# Substitutions in a minibinder against a Bacillales NUDIX protein

The target was a NUDIX domain-containing protein from Bacillales, possibly a single domain of it. The site lay mainly on its strands, a surface of aliphatic and aromatic side chains with charged residues around it.

Target sequence: MTIIHTKFWTLCLIKDGDRVLMIDRQHDDFTGFIPPGGKVEFPESFTAAAIREVKEETGLEVKNLQYKGIYEYVNPERMERYIIFNYLRLSFPENS

Starting binder sequence: MSILTWEDIEKAMEEKKEKIKNGELKIDEESKEKIIMTMAVMSEFYPDFKEEALEELRKLLLQ

Structure prediction before any mutation:
Amino acid sequence: MTIIHTKFWTLCLIKDGDRVLMIDRQHDDFTGFIPPGGKVEFPESFTAAAIREVKEETGLEVKNLQYKGIYEYVNPERMERYIIFNYLRLSFPENS
Amino acid sequence: MSILTWEDIEKAMEEKKEKIKNGELKIDEESKEKIIMTMAVMSEFYPDFKEEALEELRKLLLQ
């Protein structure tokens, strides 16, 4: 039996024109920023996870996110598959 | 949180990419996940993002 590690993540790009909302809470050397997102937690839907992560990481309440699809990354040497569910919002929401 | 432009993001990515290519940064599990998330953003939302840059990021994940 071969064990394959599949990871489900959400990512929500919140942009207004050329500007993009990013998380910058970490003091590490890599990128310095990422969009809001994270692991999908049972038993939430992928859309619910995206909304929750945005609320947890930014304090913003978003609705009517546009689903854009998935990004898939496969590493056969490590037996890993990553599936990221991508969502888009085209304006900055007001704070709640 | 920060509000950035794509030019800001590209500049930051080039600096980190060079450090990783030169062996100045070690890829751990957290950095790997951030790289994959960055590839997802660039691949899905920015059609002008160069495929060469995506390929370089993929190569870093295999090391």

The binder had a short opening strand and three helices. Each candidate was compared with the parent, the best design up to that point. All structures and binding changes were computed, and none was checked by measurement.

## E44A

Binder E44, in the second helix, rested against target N86. With E44A, predicted binding rose sharply, and this candidate became the parent. Alanine kept the contact, so the gain may have come from removing a bulky, charged group that was costly to bury.

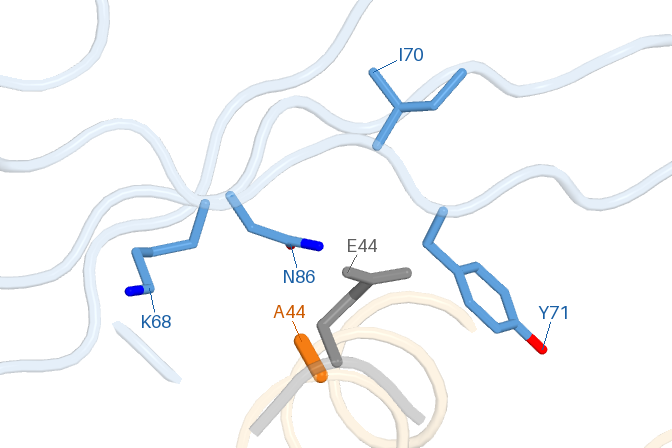
E44A, with the old side chain gray, the new one orange, and target K68, I70, Y71 and N86 blue. Dashes in these pictures mark polar contacts in a single prediction; the text counts only contacts that most of the models share.

## S2K

Binder S2, in the strand, paired its backbone with target M22 and touched target F33. With S2K introduced, modelled affinity held steady, and the parent stayed. Lysine traded F33 for a salt bridge to target D24. The backbone pairing survived and probably mattered more than either side chain.

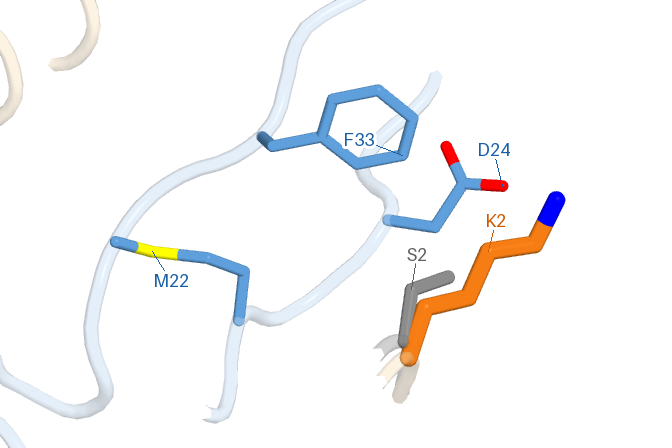
S2K beside target M22, D24 and F33.

## E33Q

Binder E33, in the second helix, lay against target W9 and Y82 and hydrogen-bonded to the tyrosine. The E33Q candidate was predicted to bind far worse and was dropped. Glutamine kept the packing but lost the hydrogen bond. The two side chains are similar in shape, which suggested that negative charge mattered here, near target K7.

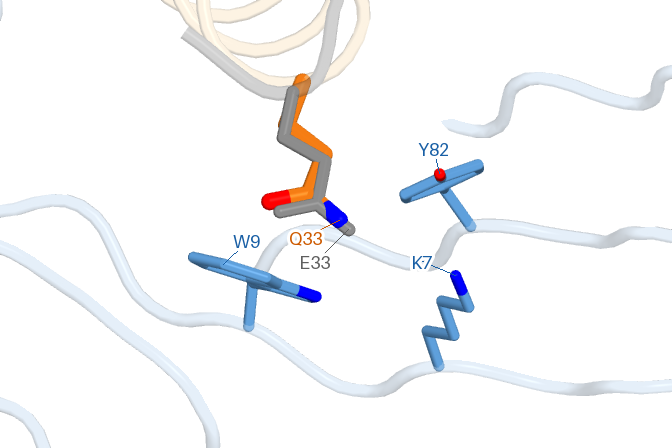
E33Q beside target K7, W9 and Y82.

## T38M and Q63N

Binder T38 hydrogen-bonded to the backbone of target F33, while the terminal Q63 had no lasting contact. Together, T38M and Q63N seemed to help predicted binding, and both were carried forward. Methionine packed against target F33 and I34, whereas asparagine stayed free. Added hydrophobic contact was the likelier cause, although neither substitution was tested alone.

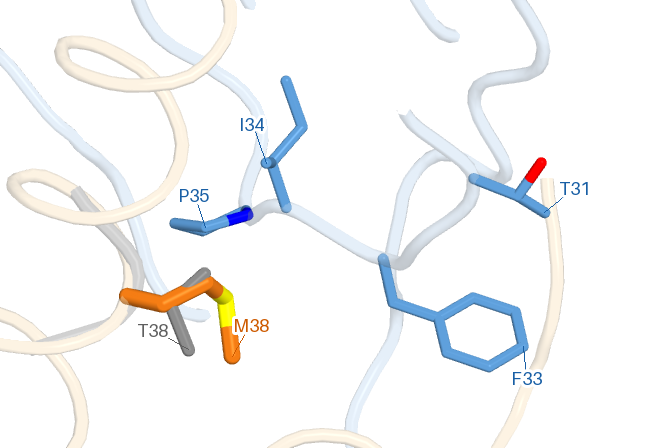
T38M beside target T31, F33, I34 and P35.

## I9D and I36L

Binder I9, in the first helix, touched target M22, and binder I36 lay on target Y73 and Y82. I9D with I36L appeared to impair modelled binding severely, and the pair was discarded. The candidate could not be placed reliably on the target. Putting a charge into a hydrophobic contact was a plausible cause, but leucine may have contributed.

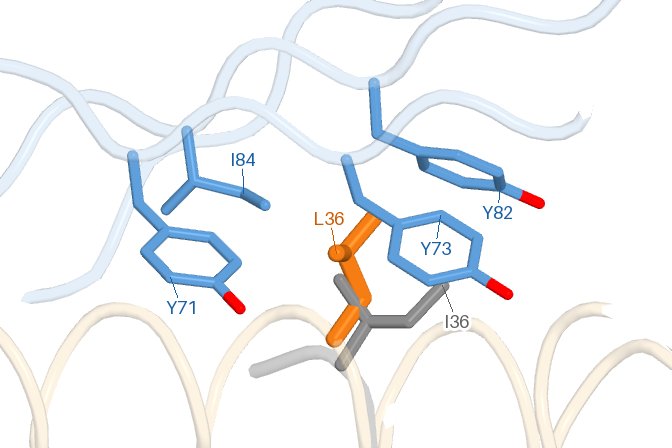
I36L laid onto the parent's pose, beside target Y71, Y73, Y82 and I84.

## E33D and A40S

Binder E33 contacted target W9 and Y82, and binder A40 sat against target Y71 and I84. When E33D and A40S were tried, computed binding held steady, leaving the parent in place. Aspartate kept the Y82 hydrogen bond and formed a salt bridge with target K7, while binder E29 lost its own. Serine hydrogen-bonded to target N86. A shorter acid apparently sufficed.

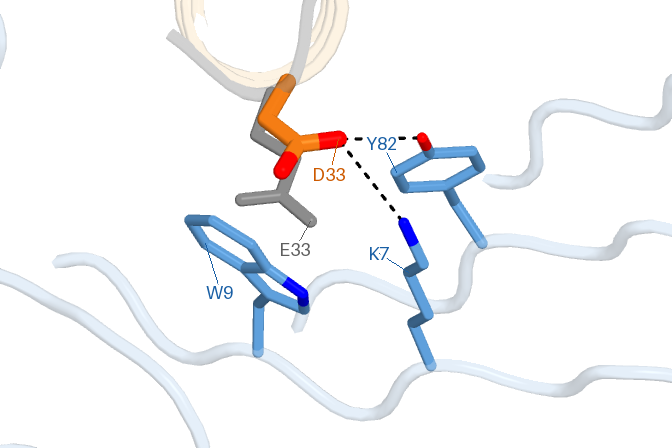
E33D beside target K7, W9 and Y82.

## M38I and S43F

Binder M38 touched target F33 and I34, and binder S43 touched target Y71. With M38I and S43F introduced, predicted affinity fell, and neither was kept. Phenylalanine found no new partner, and isoleucine lost F33, perhaps because it lacks methionine's reach.

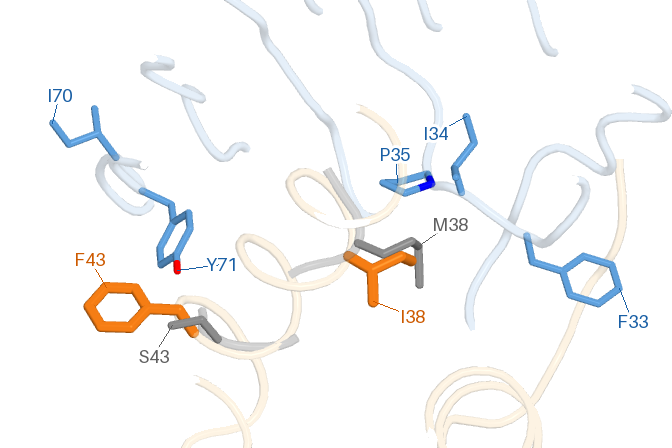
M38I and S43F beside target F33, I34, P35, I70 and Y71.

## A40S

Binder A40, against target Y71 and I84, was next changed alone. The A40S candidate was judged equivalent in predicted binding and was not adopted. Serine again bonded to target N86, perhaps only repaying the cost of taking its hydroxyl out of water.

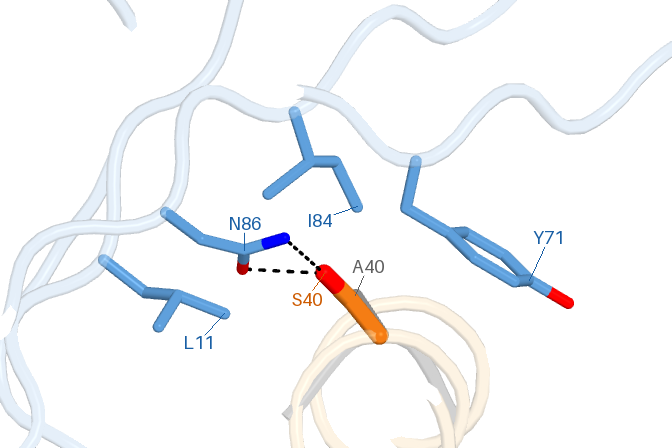
A40S beside target L11, Y71, I84 and N86.

## F45Y

Binder F45, late in the second helix, nestled among target L13, K68, N86 and L88. F45Y seemed to hurt modelled binding and was set aside. Tyrosine hydrogen-bonded to the backbone of target Y87 but lost the N86 contact. This leucine-lined spot probably suited a ring without a polar tip.

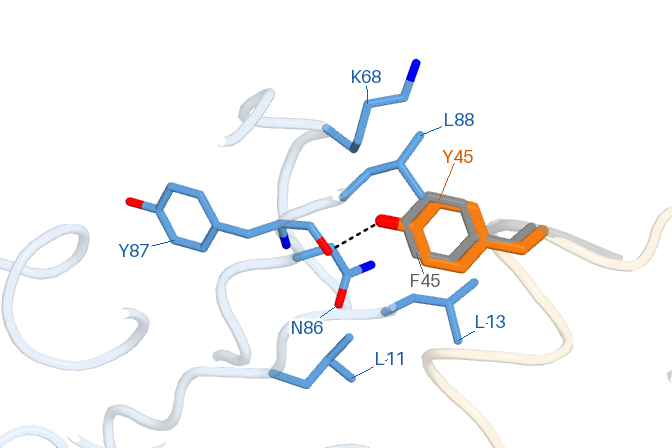
F45Y beside target L11, L13, K68, N86, Y87 and L88.

## E30N and F45Y

Binder E30 had no persistent contact, while F45 occupied the same leucine-lined spot. E30N with F45Y appeared to impair predicted binding greatly, so the parent remained. Asparagine only grazed target D28 and D29. Tyrosine kept N86 this time, so losing that contact could not be the whole problem. E30N seemed to deepen the loss, though the contacts did not show why.

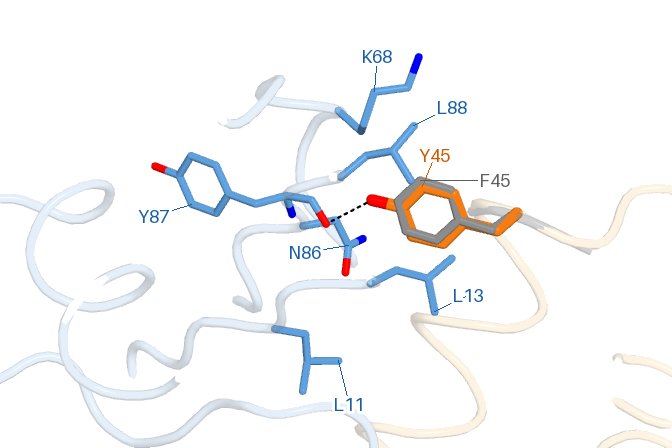
F45Y beside target L11, L13, K68, N86, Y87 and L88.

## A12Q and D28T

Neither binder A12, in the first helix, nor binder D28, in a loop, held a contact. On trying A12Q and D28T, computed binding rose, and this candidate became the parent. Glutamine reached target G32 and F33, hydrogen-bonding to the latter's backbone. Threonine hydrogen-bonded to target D29, which the old aspartate may have repelled. Binder E30 also gained a salt bridge to target R25. Either substitution, or both, could explain the gain.

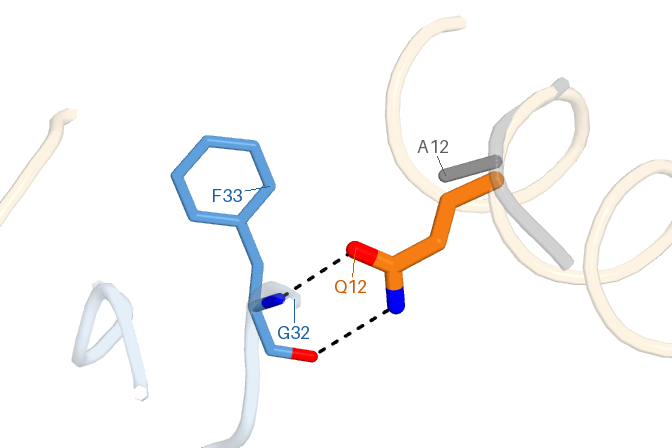
A12Q beside target G32 and F33.

## V41S and L61G

Binder V41 packed among target L11, L13 and P35, and binder L61, in the third helix, touched target Y73. With V41S and L61G introduced, predicted affinity fell steeply, and both were dropped. Serine lost L13 and glycine lost Y73. Both removed hydrophobic surface, and glycine may also have loosened its helix.

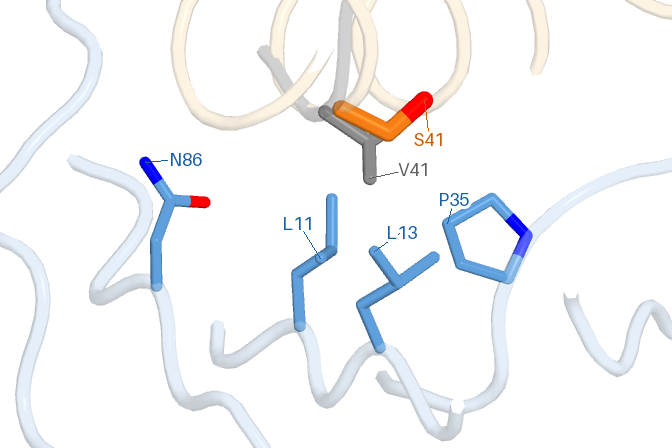
V41S beside target L11, L13, P35 and N86.

## S2K and W6F

Binder S2 contacted target M22 and F33, and binder W6, in the first helix, covered target L13 and V20. The S2K and W6F candidate was predicted to bind worse and was not kept. Lysine retained serine's contacts, while the smaller ring exchanged L13 for target K15. Since S2K had been neutral in an earlier parent, W6F was the likelier cause.

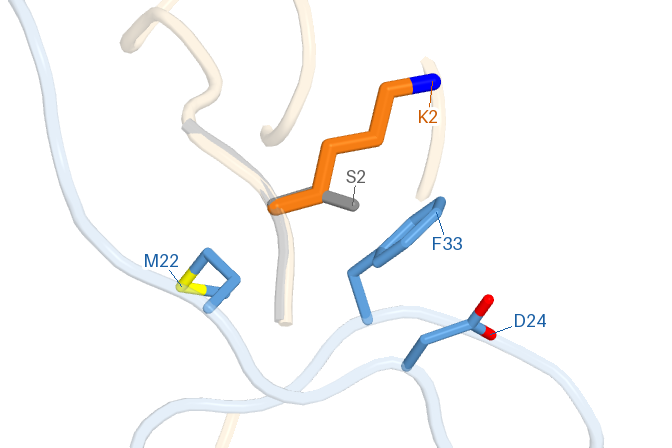
S2K beside target M22, D24 and F33.

## S2K and S31A

Binder S2 still paired with target M22, and binder S31, early in the second helix, touched target F30. S2K with S31A seemed to hurt computed binding, and the parent stayed. Lysine kept the pairing, but alanine only brushed F30, and binder E30 lost its bridge to target R25. Serine may have helped position this end of the helix.

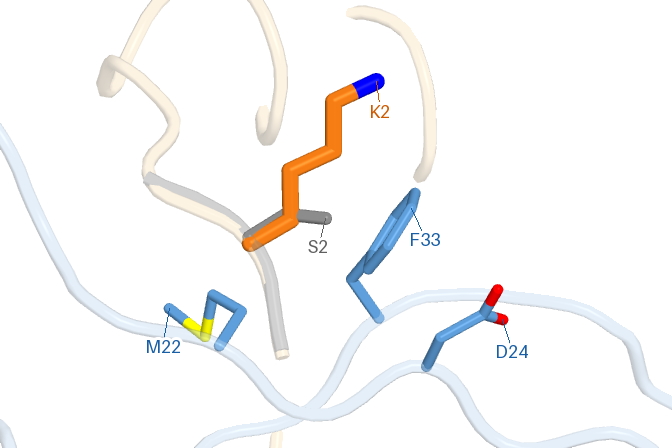
S2K beside target M22, D24 and F33.

## A40S and S43F

Binder A40 and S43 both touched target Y71, with A40 also on target I84. A40S with S43F appeared to have no effect on predicted binding, and neither was carried forward. Serine bonded to target N86, and phenylalanine lay on Y71. This tolerance pointed toward M38I as the cause of the earlier loss alongside S43F.

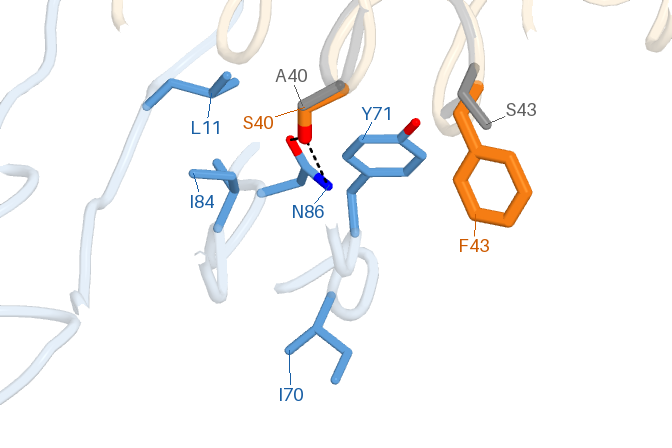
A40S and S43F beside target L11, I70, Y71, I84 and N86.

## E33K and I36L

Binder E33 lay on target W9 and Y82, and binder I36 on target Y73, Y82 and I84. When E33K and I36L were tried, modelled binding dropped, and the parent was retained. Lysine lost Y82 and leucine lost I84. Reversing the charge near target K7 and changing the aliphatic branching could both have contributed.

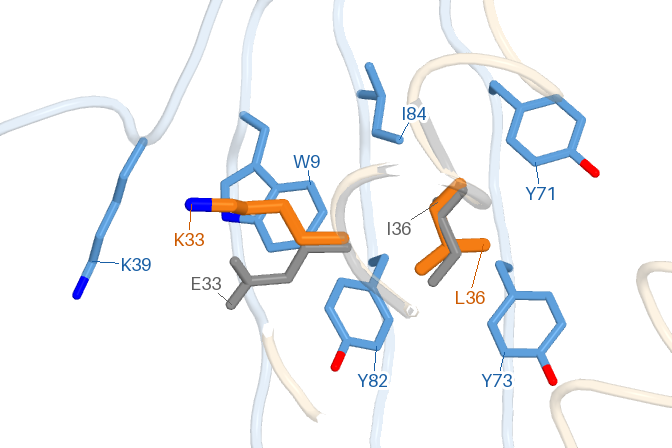
E33K and I36L beside target W9, K39, Y71, Y73, Y82 and I84.

## E33A and M37I

Binder E33 touched target W9 and Y82, while binder M37 touched target W9, P35 and G37. With E33A and M37I introduced, predicted affinity fell, and both were discarded. Alanine lost Y82, and isoleucine exchanged G37 for target L11 and I84. The result fitted a preference for an acid at binder position 33, though M37I's share was unknown.

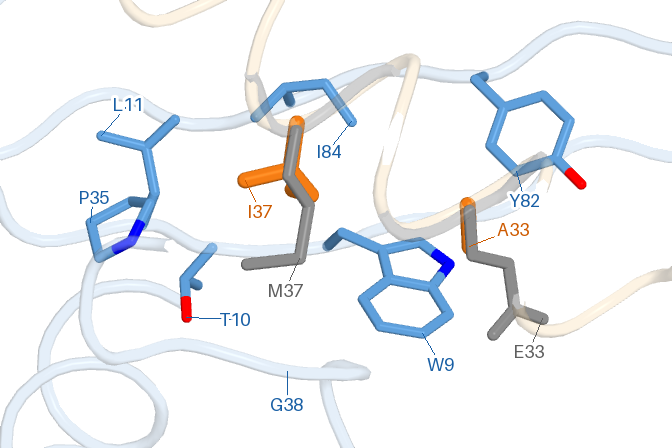
E33A and M37I beside target W9, T10, L11, P35, G38, Y82 and I84.

## The resulting design

The best design carried A12Q, D28T, T38M, E44A and Q63N. It had a confidently modelled interface and was predicted to bind far better than the start.

Final binder sequence: MSILTWEDIEKQMEEKKEKIKNGELKITEESKEKIIMMMAVMSAFYPDFKEEALEELRKLLLN

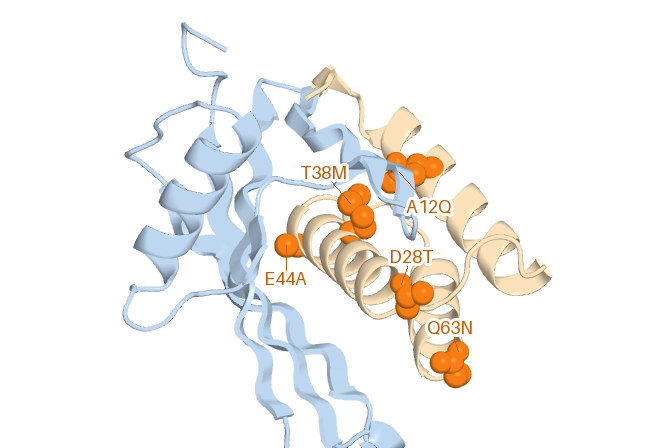
The final complex, with the target pale blue, the binder pale orange and the substituted side chains as orange spheres.

## What this target wants from a binder

The predictions favored a hydrophobic second helix against the target's strands, with binder I36, M37, M38, V41 and F45 carrying much of the contact. Binder W6, I9 and L61 extended that surface, and the opening strand paired with target V20 and M22. At the edges, the favored design had polar Q12 and T28 bonding to the backbone of target F33 and to target D29.

The clearest preferences, seen in single substitutions, were alanine over glutamate at binder position 44, phenylalanine over tyrosine at 45, and an acid at 33 near target K7 and Y82. Binder positions 2, 40 and 43 appeared tolerant of the changes tried.

The predictions argued against removing that acid and, on evidence from paired substitutions, against shrinking hydrophobic contacts or making them polar. A new hydrogen bond or salt bridge did not by itself guarantee better predicted binding.